The site on DNA polymerase III subunit delta from Bilophila posed a problem of mixed chemistry. Its largely helical surface set tryptophan, leucine and isoleucine among charged and polar side chains, so a binder had to cover greasy patches without depriving nearby polar groups of partners. None of the binders described here was made or assayed, and all structures and binding effects are predictions.

Target sequence: MAAKTTRTATEEQLPTREEAEAAFALALDARQERVRAALNKLASDPPQVLILEGGSVAERFSVALWHAARLNCPEGQPPCLHCPACLQIGANLFHDLYVLDGREGSIKIETVRELRTILGEAPRGDGKRVVILAEAQSLGVEAANALLKSLEEPRPGVCFLLLAPQRERLLPTLVSRGWVVTLAWPEAGTPSTPELFQWEEALAEFMASGQGWLDKTSGKGAVDAALARRIVLSVQKAQAALHAGRDGGPLGRRLAILPEAGHLHVNDLLAQCQESLDYMVSPPLVLNWLATRLHIVYRHARLRGRKPTA

Starting minibinder sequence: NEEAIKKQLQEYVDVMRKYGQKHIDPFVEDGKYILRFNPDEDDDDGETVDLTFSFDEDDETLNQVDVKFVN

Predicted complex (target, then binder):
């Protein structure tokens, strides 16, 4: 199912600066300055496959459009937001921009095959052809393998942008072929409310002691899905802060003792928790499993120096 | 209500299995429901973990109340 939308000139006005500014707004946020700098460095010799991970769904898409505009804008400070390429990219009307949208369902193998046929022909313009797979974790195994076959052949001037919340949600063979850029998380600069901070402190204490959490999640109505998503995000933010060399608050200080294998385990756990909440699994259940697994991982990391190596 | 307890306990087991935990030993002890498992199933030196649940009759919810490591 192809995600590209074409608007007709007789029924709609041409793209406006306001539409382009809206499309790029999240990418232009100060929190993404390091991401834009990294993408600027890549633009002179862009990798065939770029993986954008982290941030929100909307942020990943905005940054992908920004990069497409960066690659195709002829102005001295790209993207300029006012040239025809920038306006058309912001409106998804650019002739060498293709969006395969996984935000509302799986990206089917038929869609990938259709794309491969299109990519077998020469690009229409002089810039870069950009293929955005929005939420590429929605690729089925067959579709992902079809994409891998497309990546084996040289395709001058074509760049694939794979958007995912975490690289671990993608097939390892896709990740190994791509250059990974990690977005700033959507609330990295937003402080926790006092209420959310109390939950973060309780989770950090439970990680260390196994106490102080389970009574907070007990009882009808103690936790709803929105709060549970914010708590899962707090753990992600703490981990991202550590990766960037920052103090991650109470959660970050607990996560800091984990070895690399422990951080990979937490990545898988967070992805599972997000998926479970998306499928309406009970929020207290999801949070208690999260807390329990974090406690086990933390205990294992703390005790590793006491056991003889076998 | 035994049906409510079994349903809620099964939901927890289903989450554990989705995470990859294959061997989960449920039992009842002292009026509480326990899920016993080894988080490192391939590690001979791995610890056994008990998750303890208590049923609140007033709101009909099964609540996790403890995590314990068992030698």
């Amino acid at each position: 199912m192809a995600a590209k939308t074409t608007r007709t000139a007789t029924e709609e006005q041409l793209p406006t600066r306001e539409e382009a500014e809206a499309a790029f707004a999240l990418a232009l946020d100060a929190r993404q300055e390091r991401v834009r700098a990294a993408l600027n460095k890549l633009a002179s010799d862009p990798p065939q496959v770029l993986i954008l991970e982290g941030g929100s769904v909307a942020e990943r898409f905005s940054v992908a459009l920004w990069h497409a505009a960066r690659l195709n804008c002829p102005e001295g400070q790209p993207p300029c937001l006012h040239c025809p390429a920038c306006l058309q990219i912001g409106a998804n009307l650019f002739h060498d921009l293709y969006v395969l949208d996984g935000r509302e369902g799986s990206i089917k193998i038929e869609t990938v095959r259709e794309l491969r046929t299109i990519l077998g022909e020469a690009p229409r313009g002089d810039g870069k052809r950009v293929v955005i797979l929005a939420e590429a974790q929605s690729l089925g195994v067959e579709a992902a393998n079809a994409l891998l076959k497309s990546l084996e052949e040289p395709r001058p001037g074509v760049c694939f942008l794979l958007l995912a919340p975490q690289r671990e949600r993608l097939l390892p063979t896709l990740v190994s072929r791509g250059w990974v850029v990690t977005l700033a998380w959507p609330e990295a600069g937003t402080p926790s409310t006092p209420e959310l901070f109390q939950w973060e402190e309780a989770l950090a204490e439970f990680m260390a002691s196994g106490q102080g959490w389970l009574d907070k999640t007990s009882g009808k109505g103690a936790v709803d899905a929105a709060l549970a998503r914010r708590i899962v995000l707090s753990v992600q933010k703490a981990q991202a802060a550590l990766h960037a060399g920052r103090d991650g608050g109470p959660l970050g200080r607990r996560l800091a003792i984990l070895p690399e294998a422990g951080h990979l385990h937490v990545n898988d756990l967070l992805a599972q928790c997000q998926e479970s909440l998306d499928y309406m699994v009970s929020p207290p259940l999801v949070l208690n499993w999260l807390a329990t697994r974090l406690h086990i991982v933390y205990r294992h990391a703390r005790l590793r120096g006491r056991k003889p190596t076998a | 209500n035994e049906e409510a307890i079994k349903k809620q306990l099964q939901e927890y087991v289903d989450v554990m299995r989705k995470y990859g935990q294959k061997h989960i030993d449920p039992f009842v002890e002292d009026g509480k429901y326990i899920l016993r498992f080894n988080p490192d199933e391939d590690d001979d030196d791995g610890e056994t973990v008990d998750l303890t649940f208590s049923f609140d009759e007033d709101d009909e919810t099964l609540n996790q109340v403890d995590v314990k490591f068992v030698n």

In the starting model, the binder's first helix laid Y12 and V15 against target L285, and M16 and Y19 against target W289. Its fourth strand ran from target S218 and G219 past T292 to H295, I296 and R299. The binder had 71 residues, so every residue numbered above 200 belongs to the target. Each mutant was built from and compared with the working design, the best sequence up to that point.

## Mutant 1

The first edits were E to D at position 47 and L to E at position 51. Binder E47, in a loop, had lain against target R299 in a salt bridge, while L51, on strand 3, had grazed W289 and T292. The pair was disfavored by the calculation, and the starting sequence remained the working design.

D47 kept the salt bridge but not the packing, and E51 settled against T292. Elsewhere, binder M16 and F37 lost contact with W289, and F69 with H295. The shorter acid, or a new charge beside the tryptophan, may have loosened the interface.

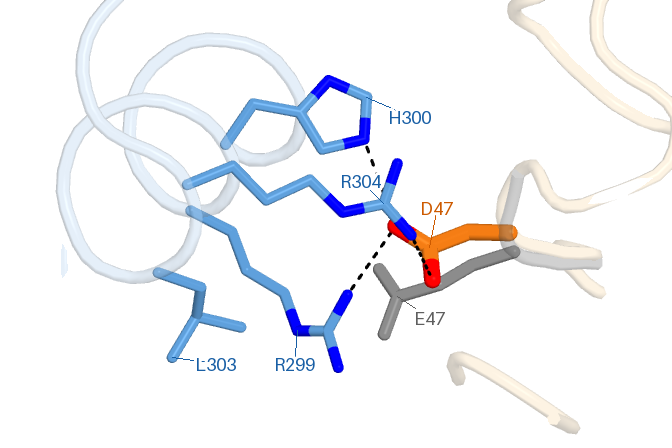
E to D at position 47, with the old side chain in gray, the new one in orange, and target R299, H300, L303 and R304 in blue. In every panel, a dashed line is a polar contact in that particular model; a bond that most other predictions lack is treated as absent in the text.

## Mutant 2

M to F at position 16 was combined with L to R at position 51. The methionine, on helix 1, had rested on target W289, which the leucine only brushed. Predicted affinity decreased sharply, and both edits were discarded.

The binder could not be placed reliably, leaving no contacts to interpret. Crowding around W289 was one possible cause.

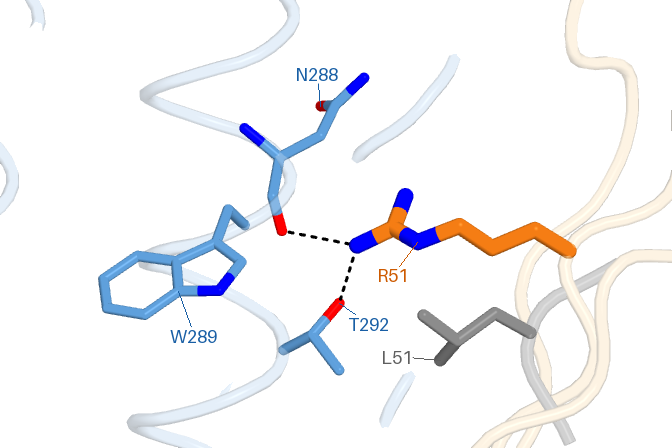
L to R at position 51, with target N288, W289 and T292.

## Mutant 3

Both edits fell on strand 3: V to A at position 49, which had leaned on target I296, and L to N at position 51, at the edge of W289 and T292. This mutant underperformed badly in silico and was dropped.

No dependable binding geometry emerged. Both edits removed hydrophobic surface, and both new residues suit a strand less well, so the interface or the binder's own sheet may have suffered.

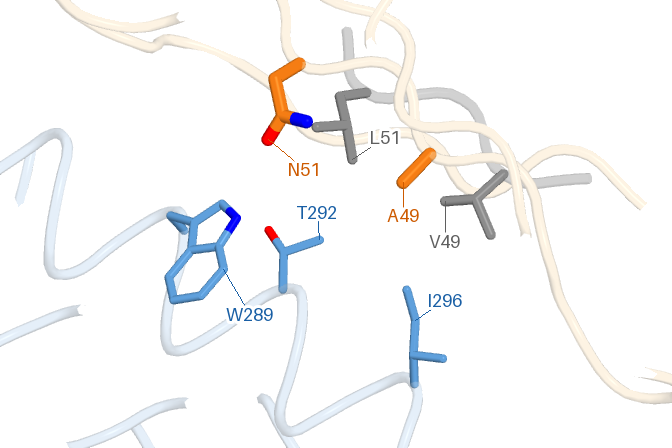
V to A at position 49 and L to N at position 51, with target W289, T292 and I296.

## Mutant 4

Y to H at position 19 accompanied V to T at position 65. The tyrosine, on helix 1, had contacted target Q272 and W289, and the valine, on strand 4, had just reached L214. The calculation favored this mutant, which became the working design with both edits.

H19 stayed against Q272 and W289, formed hydrogen bonds to both, and also met C273. T65 remained marginal to the interface. A compact ring able to donate and accept hydrogen bonds plausibly suited this partly polar patch, although the two edits were not tried separately.

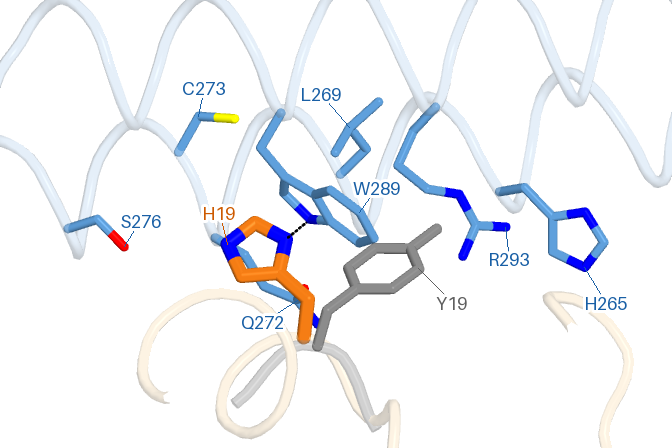
Y to H at position 19, with target residues including Q272, C273 and W289.

## Mutant 5

Next came E to D at position 11 and F to L at position 69. Binder E11, on helix 1, had skimmed target L285, whereas F69, on strand 4, had spanned H295, I296 and R299. The edits were expected to hurt considerably and were not kept.

D11 stayed peripheral, but L69 reached only R299. Leucine is hydrophobic yet lacks a broad, flat ring, and the loss of H295 and I296 was the likeliest explanation.

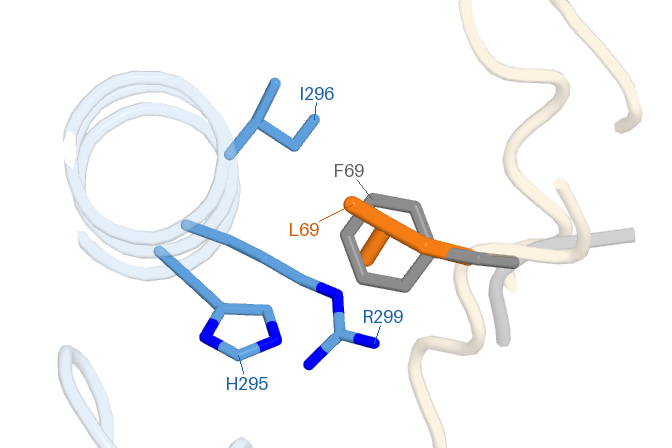
F to L at position 69, with target H295, I296 and R299.

## Mutant 6

This mutant carried M to W at position 16 and F to D at position 69, replacing one side chain that lay on target W289 and another that covered H295, I296 and R299. It was strongly disfavored by the calculation, and the working design stood.

W16 spread across W289, T292 and R293, and D69 formed a salt bridge with R299. Binder H19 traded its hydrogen bond to W289 for one to S276, V67 gained F206, and F37 left W289 and I296. The new contacts apparently did not repay the loss of the ring at position 69, though the bulky tryptophan may also have displaced its neighbors.

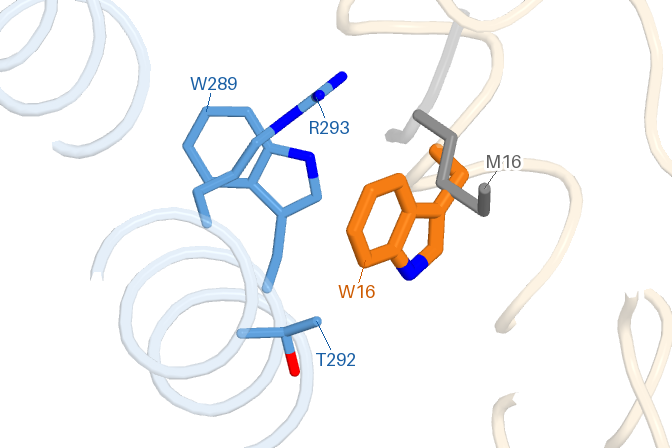
M to W at position 16, with target W289, T292 and R293.

## Mutant 7

M to I at position 16 was paired with D to L at position 66. The methionine had sat against target W289, and the aspartate, on strand 4, had made only glancing contact with L214. A large decrease in predicted affinity followed, and neither edit was retained.

The modelled complex was too uncertain to show why. In general, branched isoleucine suits a helix less well than methionine, and leucine is costly where it faces water.

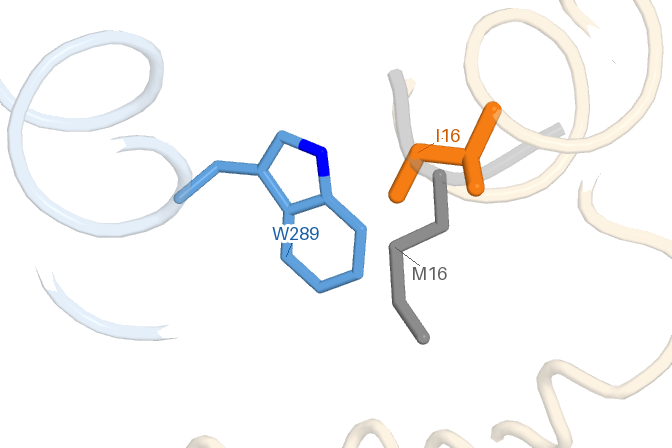
M to I at position 16, laid onto the working design's pose, with target W289.

## Mutant 8

D to L at position 66 returned, now with D to E at position 40, in a loop. The two aspartates had scarcely touched target L214 and H300, respectively. The mutant underperformed by a wide margin in silico and was set aside.

Again the binder found no trustworthy placement. Sharing L66 with the previous mutant cast suspicion on that edit, without isolating it.

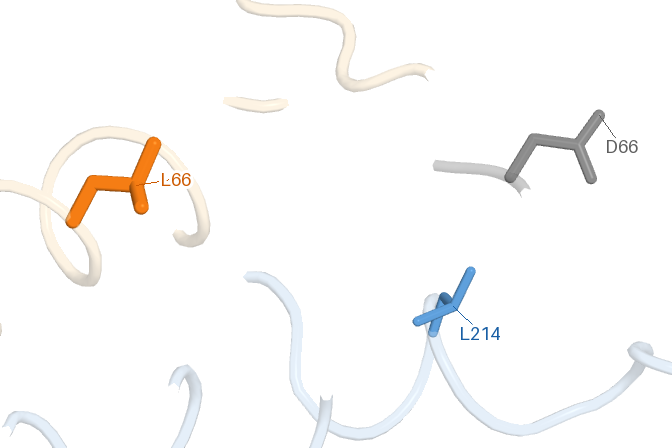
D to L at position 66, laid onto the working design's pose, with target L214.

## Mutant 9

The edits were Y to R at position 12 and T to I at position 65. Binder Y12, on helix 1, had nestled against target L285 and W289 and hydrogen-bonded to the W289 backbone, while T65 had grazed L214. The calculation heavily disfavored the pair, so it was not carried forward.

No credible pose was obtained. Exchanging an aromatic ring for a flexible cation over a hydrophobic patch was a plausible cause, but I65 may have contributed.

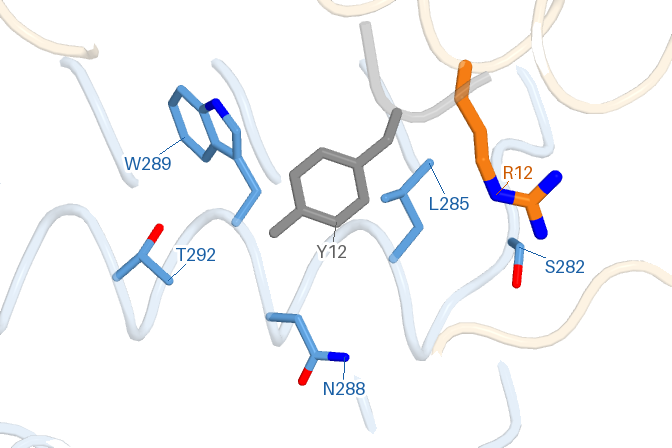
Y to R at position 12, with target S282, L285, N288, W289 and T292.

## Mutant 10

T to I at position 65 was next joined by E to F at position 11. The old residues had lain at the fringes of target L214 and L285, respectively. Predicted affinity decreased, and the working design was unchanged.

Neither new side chain made more than slight contact, and binder N63 lost its hydrogen bond to the G219 backbone. The edits seemed to add hydrophobic surface without burying it against the target.

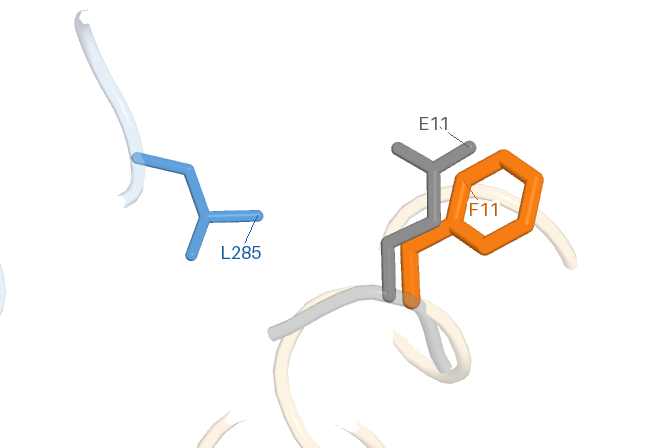
E to F at position 11, with target L285.

## Mutant 11

Helix 1 received V to F at position 15 and H to F at position 19. The valine had rested on target L285 and W289, and the histidine had contacted C273 and hydrogen-bonded to Q272 and W289. Predicted affinity was essentially unchanged, and the edits were not adopted.

F15 extended its contacts to V281 and V286. F19 still met Q272 and W289 but could not hydrogen-bond to them, and binder F37 lost I296. Added packing may have roughly offset the lost polar interactions.

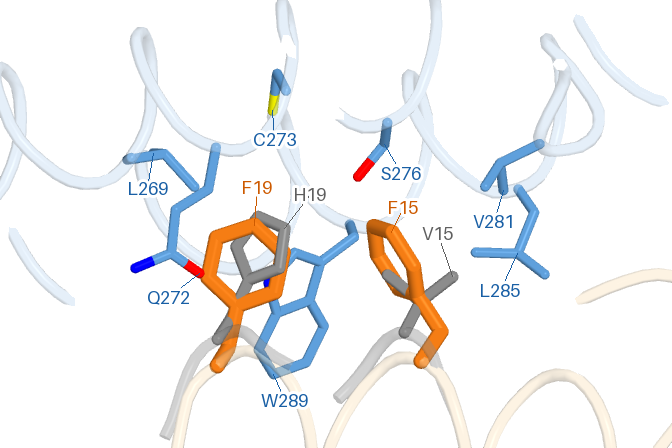
H to F at position 19 and V to F at position 15, with target residues including Q272, V281, L285 and W289.

## Mutant 12

M to E at position 16 was made together with T to L at position 61. The methionine had leaned on target W289, while the threonine, on strand 4, had no consistent partner on the target. This mutant outperformed the working design in silico and replaced it.

E16 remained against W289, hydrogen-bonded to it, and formed a salt bridge with R293. L61 lay on the target loop at G219 and K220. Binder E11 gained packing with V281 and L285 and a hydrogen bond to the S282 backbone. In exchange, H19 lost its packing with Q272 and its hydrogen bond to W289, and F37 left W289. Glutamate probably suited a spot where an indole NH and an arginine were both within reach, but the credit could not be divided between the edits.

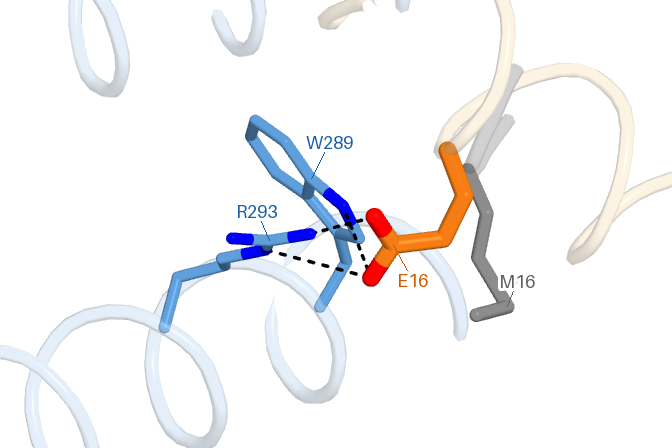
M to E at position 16, with target W289 and R293.

## Mutant 13

E to H at position 47 was coupled with D to E at position 66. Binder E47 had formed a salt bridge with target R299, and D66 had brushed L214. The combination was expected to hurt substantially and was rejected.

H47 lost the salt bridge and merely skimmed L303, while E66 stayed peripheral. Binder H19 and V49 regained some packing, but E11 lost V281, and V15 and K18 lost their contacts with Q272. Removing the charge opposite R299 was a likely cost, though it did not readily explain the changes along helix 1.

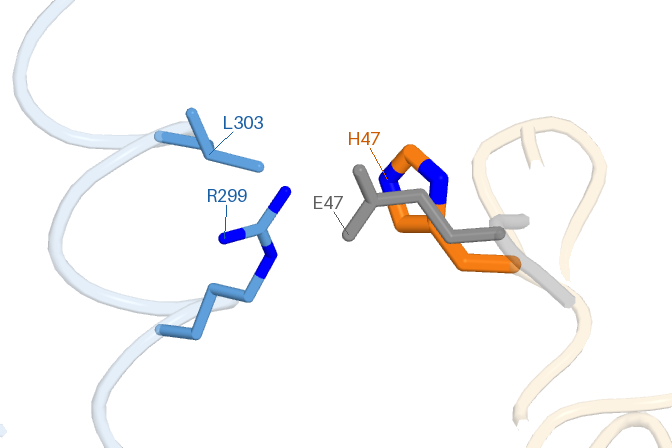
E to H at position 47, with target R299 and L303.

## Mutant 14

Here D to Y at position 40 accompanied F to S at position 69. The aspartate had just reached target H300, and the phenylalanine had covered H295, I296 and R299. Predicted affinity decreased steeply, and the working design was retained.

The binder shifted on the target. Y40 lay against H300 and S69 hydrogen-bonded to R299, while H19 and V67 gained packing. However, E11 lost V281 and S282, and the V15 backbone lost its hydrogen bond to Q272. As with leucine and aspartate, serine probably could not replace the ring at position 69.

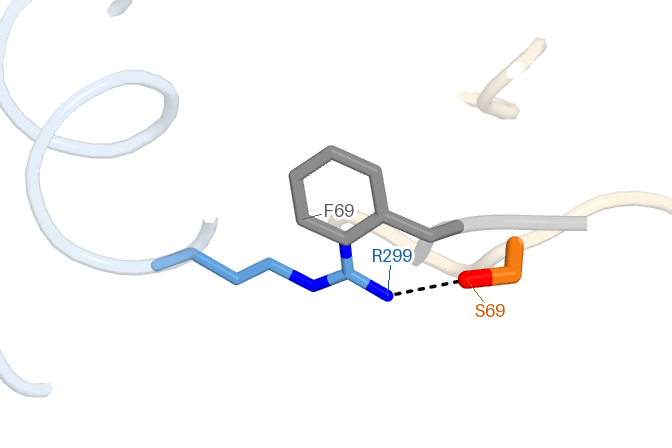
F to S at position 69, with the earlier binder laid onto the new pose beside target R299.

## The resulting design

The best design overall was mutant 12, which greatly outperformed the starting sequence in silico. It carried M to E at position 16, Y to H at position 19, T to L at position 61 and V to T at position 65, and its interface was predicted with confidence.

Final sequence: NEEAIKKQLQEYVDVERKHGQKHIDPFVEDGKYILRFNPDEDDDDGETVDLTFSFDEDDELLNQTDVKFVN

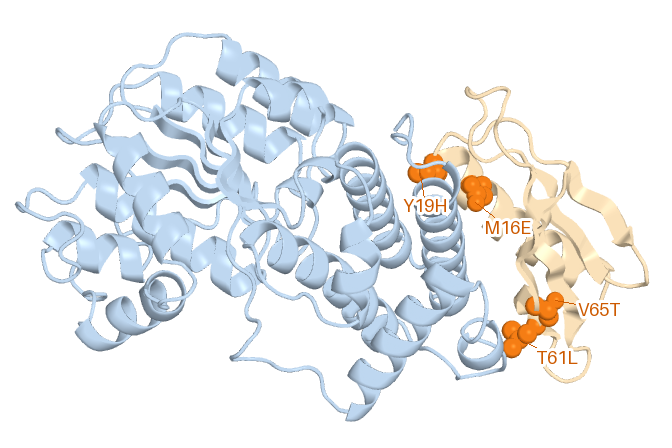
The whole final complex, with the target in pale blue, the binder in pale orange, and side chains that differ from the start as orange spheres.

## What the target asked of a binder

The predictions favored a first helix that covered target L285 and W289 with hydrophobic surface, from Y12 and V15, and surrounded that patch with matched polar groups. Binder E16 engaged W289 and R293, H19 hydrogen-bonded to H265 and Q272, K18 paired with E275, and E11 reached the S282 backbone. On strand 4, the favored design placed leucine at position 61 against the target loop, amides at 63 and 64 for hydrogen bonds to G219 and T292, threonine at 65, and an aromatic ring at 69 across H295, I296 and R299. It also kept glutamate at 47 opposite R299, and hydrophobic L51 and V67 on T292.

The predictions disfavored every mutant that removed F69, Y12 or E47, put a polar or charged residue at 51, placed isoleucine at 65, or altered E11, D40 or D66. Because edits came in pairs, these warnings were tentative, and best supported where several substitutions agreed, as at positions 51 and 69. Extra hydrophobic bulk was no dependable route to higher predicted affinity, and both favored mutants preserved packing on W289 while adding polar partners for the target groups around it.